Interviewer: The target is phosphopantetheine adenylyltransferase, an enzyme of coenzyme A synthesis, from an Oscillospiraceae bacterium. The site consists mostly of helices and loops.

The target sequence: MKDGKTVAIVPGSFDPITYGHIDIAKRAAALYDTVYLAVMINDQKKYTFSIEERERIAKRALYGVDNVCVISSKGMLWQLAKELSADAIVKGYRNQVDYDYEQKMAQFNAEKNPFAKTVLLEANEKYYCLSSTVVREKINNNESLEDMLPRAAINEINEILSKRKKS

The starting 85-residue minibinder: MSDEEYIAAARELVRRAKRTNSALTLHKLAYRLQKYYKAAKADPSIDPAVVDFLYKRLQFIMLKVFRISADDDPEYDEYYEAYNQ

Here is the predicted structure of the unmutated complex.
């Protein structure tokens, strides 16, 4: 507990962040005093962008959102929630199947940390088809990212990819 | 829409989902099926078995989405696939 101030975590791989994630983070920021957008590290997963790159892209995408703090974590989500004294884990869903999946995951996390509740927010219809996987598909197909994430984040992605092409 | 029209629409969406590994396309198909599911669920003239049929077809498409985007979910594991098959 942070002296009566409320804390939420918005977790994800954010490889990279999208407008859909930004919308969820902003809506969480309207509900809680501090929001941690937590870039999760799972050694079992393959990532397109390094942890530092994902953090930079997310920070550029969330520029000006005052009470959202971008962080990274290697541990389990429930462990992070305990460490931050989080009141909520905030996630988005797009449909009933997503919702049912996230409810199941929420039950698992509640067994480990009964104080952090899961808050599920329905995705804004205009962002329904956005995902990090779609961004990566567009990158591979050399397609525009303008409808996927903010210009500042796109510029960071392009800078990263340009450096890779030269190495 | 009638019971039969919902069933036919869902079958067509699943047929298209089976032919693609594009995450964007799969999300678009899931979006349309979700709209059918919500509409059928809200319509008292639609047989509840058709509503369940729509849910199961949406589940099929979403399972494929989850597999393609498994690295985007830090909590994803084999449970979800086993549980939903």
């Amino acid at each position: 507990m942070k002296d009566g101030k409320t804390v939420a975590i918005v977790p994800g791989s954010f490889d990279p962040i999208t407008y859909g994630h930004i919308d969820i983070a902003k809506r969480a920021a309207a509900l809680y005093d501090t929001v941690y957008l937590a870039v999760m590290i799972n050694d079992q997963k393959k990532y397109t962008f390094s942890i530092e790159e994902r953090e930079r892209i997310a920070k550029r995408a969330l520029y000006g959102v005052d009470n959202v703090c971008v962080i990274s974590s290697k541990g389990m989500l429930w462990q992070l929630a305990k460490e931050l004294s989080a009141d909520a884990i905030v996630k988005g869903y797009r449909n009933q199947v997503d919702y049912d999946y996230e409810q199941k995951m929420a039950q698992f996390n509640a067994e480990k940390n009964p104080f952090a509740k899961t808050v599920l927010l329905e995705a804004n219809e205009k962002y329904y088809c956005l995902s990090s996987t779609v961004v990566r598909e567009k990158i591979n197909n050399n397609e525009s990212l303008e409808d996927m994430l903010p210009r500042a984040a796109i510029n960071e992605i392009n800078e990263i990819l340009s450096k890779r092409k030269k190495s | 829409m009638s019971d039969e029209e919902y069933i036919a629409a869902a079958r067509e969406l699943v047929r298209r989902a089976k032919r693609t590994n594009s995450a964007l396309t799969l999300h678009k198909l899931a979006y349309r099926l979700q709209k059918y599911y919500k509409a059928a669920k809200a319509d008292p003239s639609i047989d509840p078995a058709v509503v369940d049929f729509l849910y199961k077809r949406l589940q099929f498409i979403m399972l494929k989405v989850f597999r393609i985007s498994a690295d985007d979910d830090p909590e994803y594991d084999e449970y979800y696939e086993a549980y939903n098959q």

How should I read the outcomes?

Designer: Every structure and binding verdict is computed, not measured. Swaps are always in the binder, and I mark target residues as such.

Interviewer: What's the effect of asparagine in place of Ser22, with valine in place of both His27 and Ala30?

Designer: Negative: predicted binding falls sharply. Asn22 stays peripheral. In helix 2, both valines meet target Tyr128, position 27 leaves target Arg94, and Gln34 loses target Asn95 and Gln96. Branched side chains may fit poorly here, but no swap is isolated.

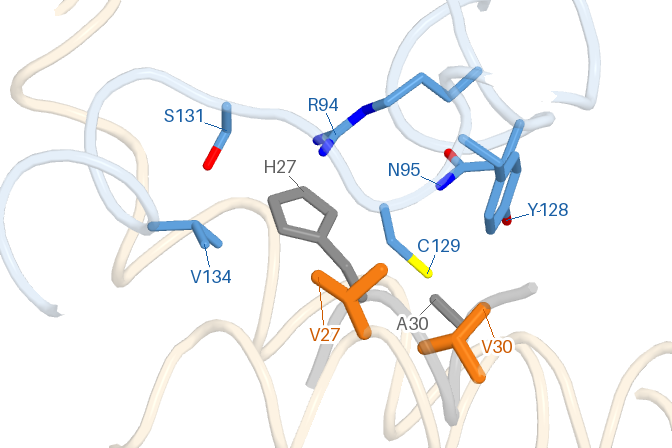
Valines in place of His27 and Ala30 near target Arg94 and Tyr128, with old side chains gray, new ones orange and target residues blue. Throughout, dashed lines are the polar contacts of just the one model drawn; only those that persist from model to model count as bonds in the text.

Interviewer: Characterise serine in place of His27 and tryptophan in place of Phe66.

Designer: Favourable: modelled binding improves, making this the best design so far. Ser27 keeps target Cys129 but loses target Arg94. In helix 3, Trp66 retains target Val97, reaches target Tyr101 and hydrogen-bonds to target Asp98. Its larger ring, with an NH that phenylalanine lacks, may help, though the swaps come together.

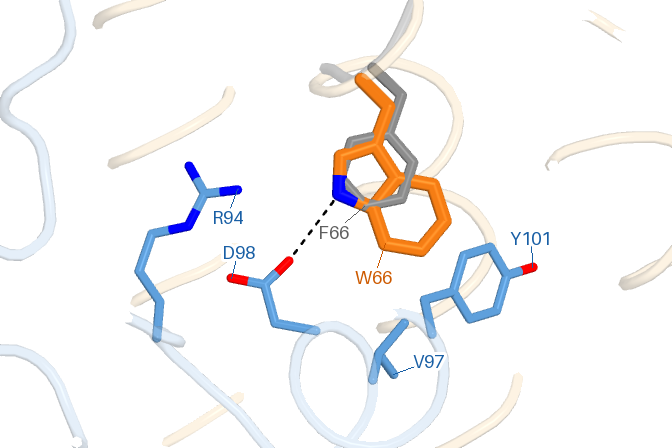
Tryptophan in place of Phe66, near target Val97, Asp98 and Tyr101.

Interviewer: Which way does binding move with glutamine in place of Lys28 and Glu75, and lysine in place of Tyr79?

Designer: Neither way, in the prediction, so none is kept. Position 75's salt bridge to target Lys91 becomes a hydrogen bond, while position 79 leaves target Phe108 and pairs with target Glu102. These may offset each other.

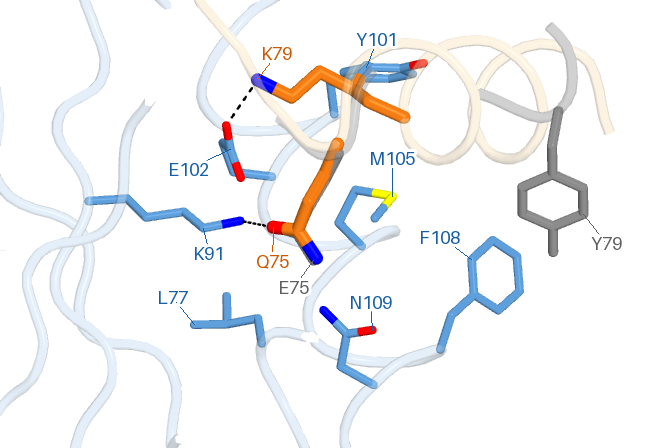
Glutamine and lysine in place of Glu75 and Tyr79, near target Lys91 and Glu102.

Interviewer: How would the binder fare with phenylalanine in place of Ala23, arginine in place of Lys41 and isoleucine in place of Leu63?

Designer: Likely on par with the best design so far, which stays. Phe23 adds packing on target Ser131 and Val134 but loses the backbone bond to target Glu137. Arg41 hydrogen-bonds to target Gln96, and position 63 remains unengaged.

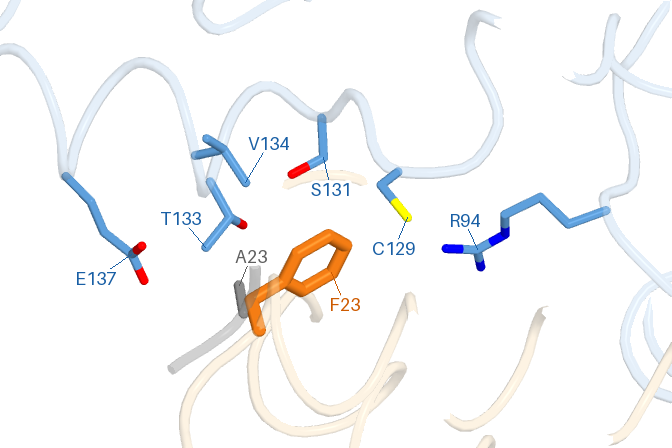
Phenylalanine in place of Ala23, near target Ser131, Thr133 and Val134.

Interviewer: Is binding kept, gained or lost with threonine in place of Gln34, glutamine in place of Glu78 and leucine in place of Ala82?

Designer: Likely gained, and all three carry forward. Thr34 keeps target Asn95 and adds packing and a hydrogen bond with target Tyr128. Previously idle helix 4 positions engage: Gln78 against target Met76, Leu82 against target Phe108. Covering these nonpolar side chains plausibly helps.

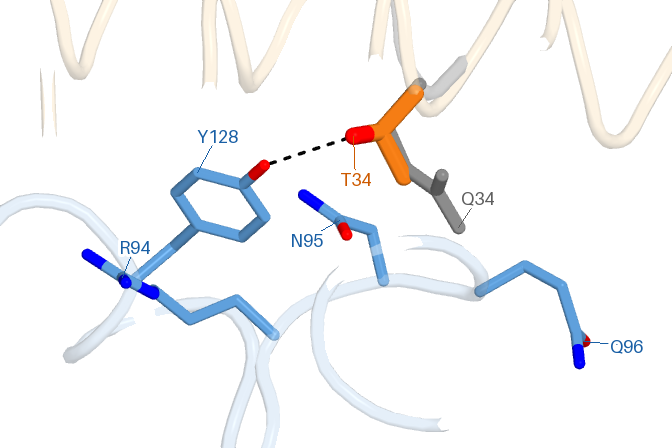
Threonine in place of Gln34, near target Asn95 and Tyr128.

Interviewer: Do we lose affinity with methionine in place of Leu24, isoleucine in place of Leu58 and glutamate in place of Gln78?

Designer: Yes, predicted affinity falls, so the mutant is dropped. Positions 24 and 58 keep their partners, while 78 moves from target Met76 to target Phe108. A charge may suit that nonpolar patch poorly, but the cause is uncertain.

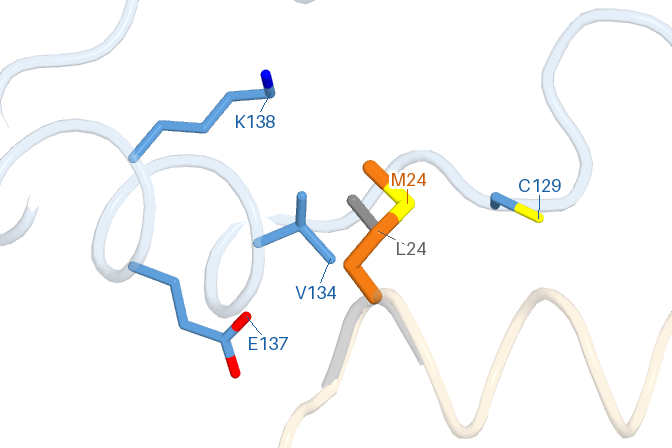
Methionine in place of Leu24, near target Val134 and Glu137.

Interviewer: What about glutamine in place of Lys28 and asparagine in place of Asp71?

Designer: Neutral, as modelled, so neither stays. Gln28 still rests on target Cys129, and Asn71 keeps target Ser13 and Lys45. Neither original charge seems necessary.

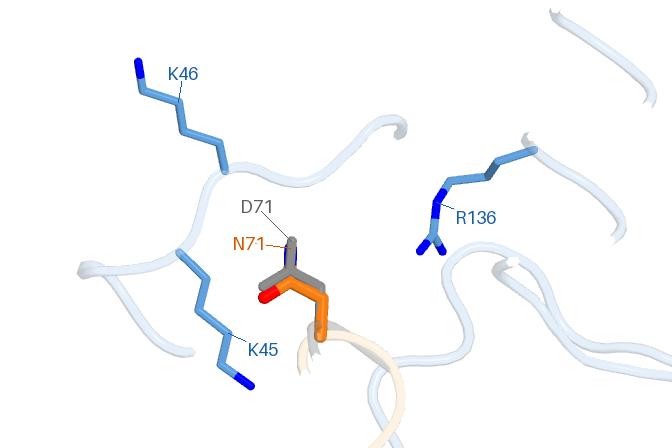
Asparagine in place of Asp71, near target Lys45 and Lys46.

Interviewer: Characterise glutamine in place of Lys28 with proline in place of Asp77.

Designer: Predicted binding is unaltered, and both are set aside. Position 77 gives up its salt bridge to target Lys45, but Tyr76's backbone bonds to that lysine, perhaps compensating.

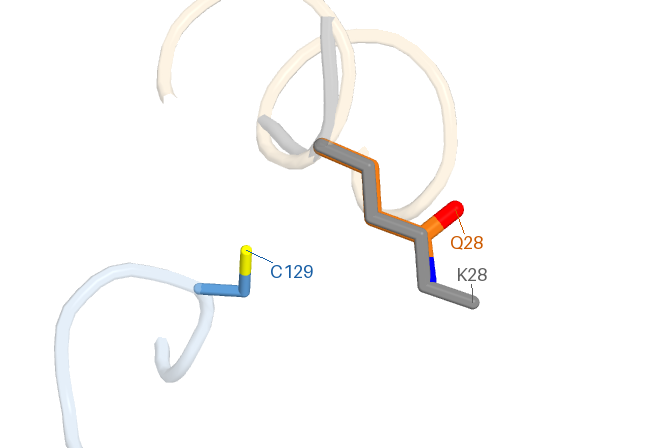
Glutamine in place of Lys28, near target Cys129.

Interviewer: Which way does binding go with aspartate in place of Asn21 and asparagine in place of Ser69 and Asp71?

Designer: No change is predicted, so none carries forward. Asp21 has no lasting partner. Asn69 hydrogen-bonds to target Thr133 and Asn71 to target Lys46's backbone, but such bonds may merely replace ones to water.

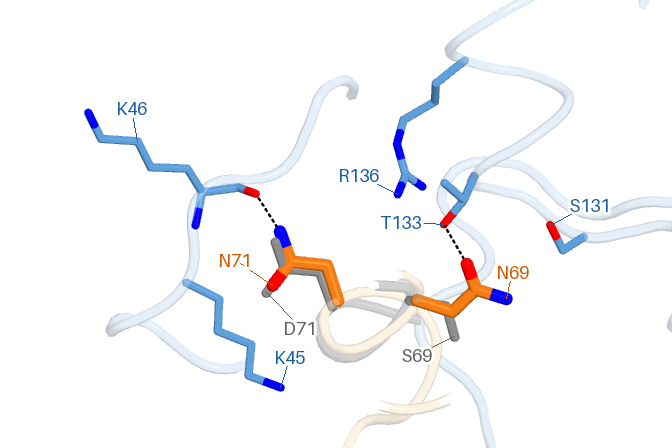
Asparagines in place of Ser69 and Asp71, near target Lys46 and Thr133.

Interviewer: How would it fare with asparagine in place of Ala30, glutamine in place of Asp73 and threonine in place of Pro74?

Designer: Likely far worse, so it is dropped. The binder shifts. Loop position 74 loses its packing on target Gly12 and Met40 and its backbone bond to target Asn42, while position 30 trades target Tyr128 for target Asn95. Proline's rigidity and alanine's small size may both matter.

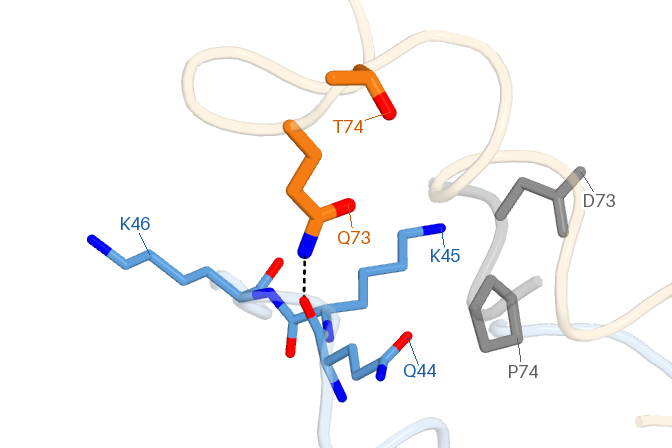
Glutamine and threonine in place of Asp73 and Pro74, near target Lys45, with the old binder overlaid on the new pose.

Interviewer: Is binding kept, gained or lost with methionine in place of Gln59 and tryptophan in place of Leu82?

Designer: Likely kept, and the design stays unchanged. Met59 still meets target Val97. Trp82 only grazes target Phe108, so the extra bulk adds no packing.

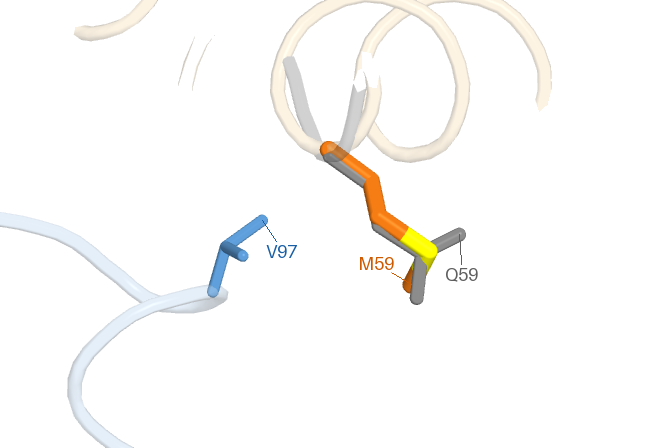
Methionine in place of Gln59, near target Val97.

Interviewer: Do we lose affinity with leucine in place of Tyr37 and arginine in place of Lys41 and Leu82?

Designer: No, predicted affinity holds, though none is adopted. Position 37 releases target Gln96 and position 82 releases target Phe108, suggesting those contacts are dispensable.

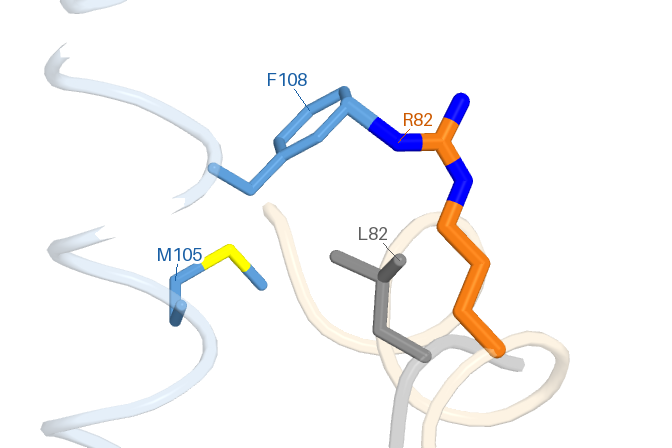
Arginine in place of Leu82, near target Met105 and Phe108.

Interviewer: What's the effect of serine in place of Gln59 and glycine in place of Glu75?

Designer: Neutral, by prediction, and neither is kept. Ser59 still touches target Val97. Gly75 loses target Leu77 and the salt bridge to target Lys91, but Asp73 no longer sits near the like-charged target Glu102, possibly balancing that.

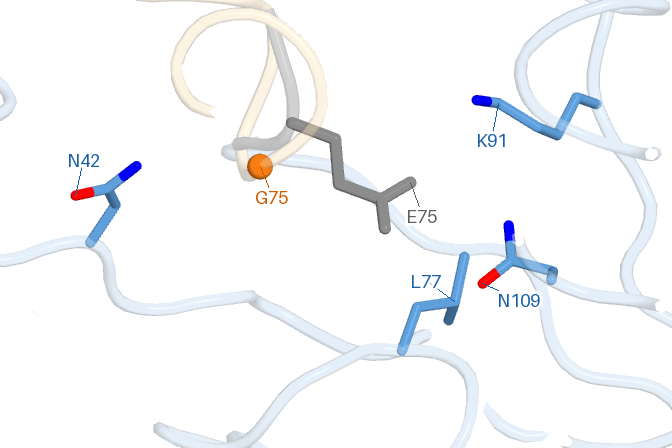
Glycine in place of Glu75, near target Leu77 and Lys91.

Interviewer: Characterise phenylalanine in place of Tyr55 and arginine in place of Leu58.

Designer: Strongly unfavourable for predicted binding, so both are dropped. The binder moves, and these helix 3 positions lose their packing across target Asn95 to Val97, along with Tyr55's hydrogen bond to target Asp100. Arg58 pairs with target Glu125, which Tyr31 loses. The missing hydroxyl, the new charge or both could be responsible.

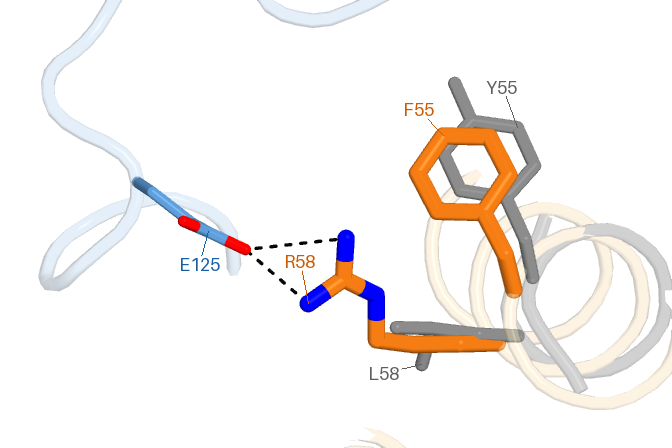
Phenylalanine and arginine in place of Tyr55 and Leu58, with target Glu125 and the old binder overlaid on the new pose.

Interviewer: Which way does binding move with tyrosine in place of Met62 and glutamate in place of Pro74?

Designer: Steeply downward in the prediction, so neither stays. Position 74 abandons target Gly12, Met40 and Asn42 for target Lys45. Tyr62 lies against target Val97 and Asp98, both of which Trp66 loses, suggesting crowding alongside a disturbed loop.

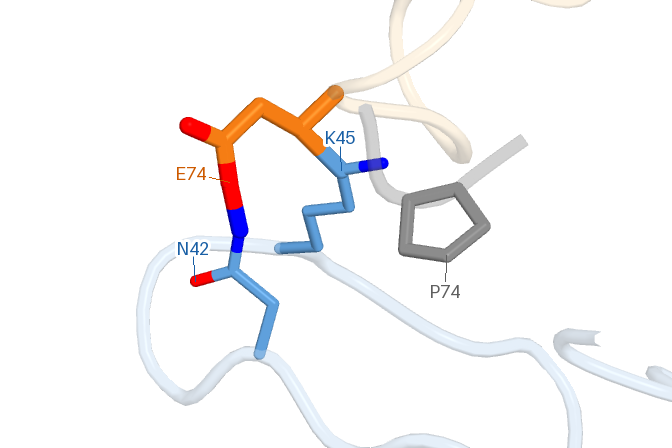
Glutamate in place of Pro74, near target Asn42 and Lys45, with the old binder overlaid on the new pose.

Interviewer: How would it fare with arginine in place of Gln59, lysine in place of Glu75 and serine in place of Gln78?

Designer: Likely on par, so nothing is adopted. The binder resettles, with Lys75 leaving target Lys91 for target Asp98 and Ser78 bonding to that lysine instead. Pro74 loses its packing, so that packing may be replaceable.

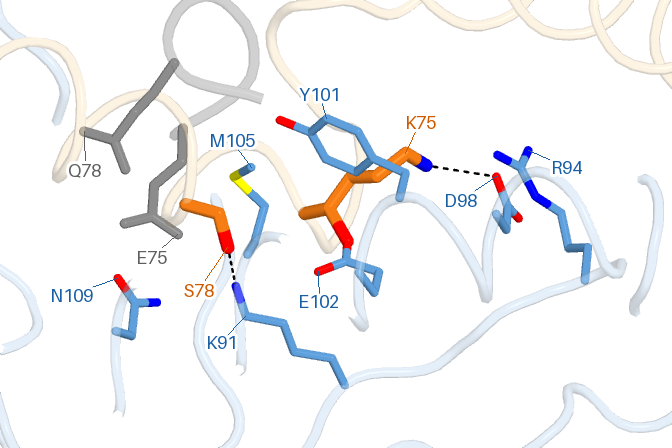
Lysine and serine in place of Glu75 and Gln78, near target Lys91 and Asp98, with the old binder overlaid on the new pose.

Interviewer: Is binding kept, gained or lost with valine in place of Tyr37, aspartate in place of Gln78 and phenylalanine in place of Tyr83?

Designer: Likely kept, without displacing the best design so far. Val37 and Asp78 lose target Gln96 and Met76 respectively, while Phe83 moves from target Tyr101 to target Lys104 and Phe108, perhaps making up the difference.

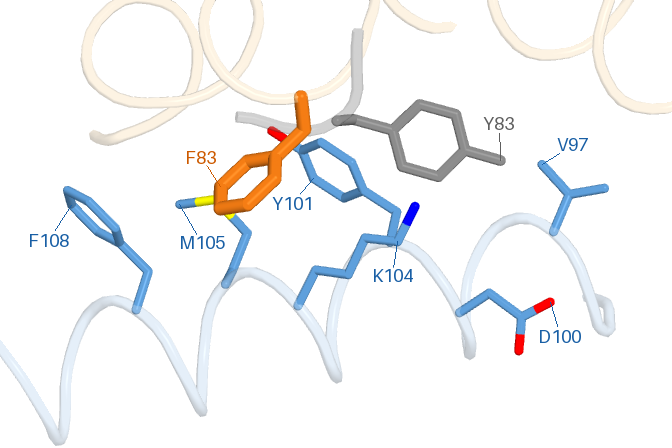
Phenylalanine in place of Tyr83, near target Tyr101, Lys104 and Phe108.

Interviewer: Which design is best overall?

Designer: The mutant carrying Ser27, Thr34, Trp66, Gln78 and Leu82. It is predicted to bind far better than the start, with a confidently modelled interface.

Its sequence: MSDEEYIAAARELVRRAKRTNSALTLSKLAYRLTKYYKAAKADPSIDPAVVDFLYKRLQFIMLKVWRISADDDPEYDQYYELYNQ

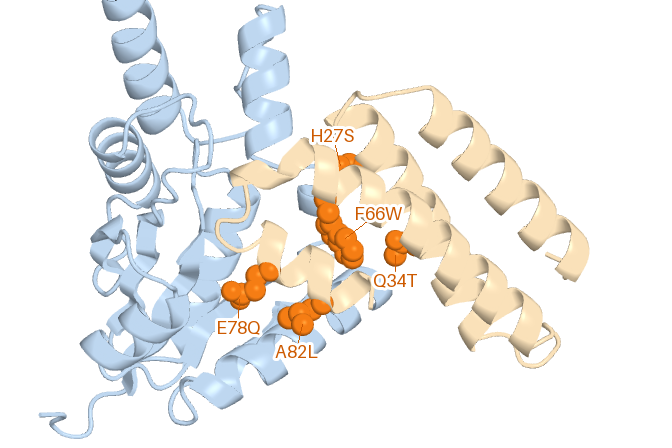
The final complex, with the target pale blue, the binder pale orange and changed side chains as orange spheres.

Interviewer: What does this target want from a binder?

Designer: The predictions favour nonpolar packing around target Val97 from Tyr55, Leu58, Met62 and Trp66, with the tyrosine and tryptophan also hydrogen-bonding to target Asp100 and Asp98. They favour compact Ala30 and Thr34 beside target Tyr128, and proline at loop position 74. Asp72 pairs with target Arg136, though no swap tests it.

Positions 28, 37, 59, 71, 75 and 82 tolerate change, and extra polar contacts do not reliably help. The predictions argue against enlarging Ala30, replacing Pro74, putting tyrosine at 62, or combining Phe55 with Arg58, although each warning comes from mutants with several swaps.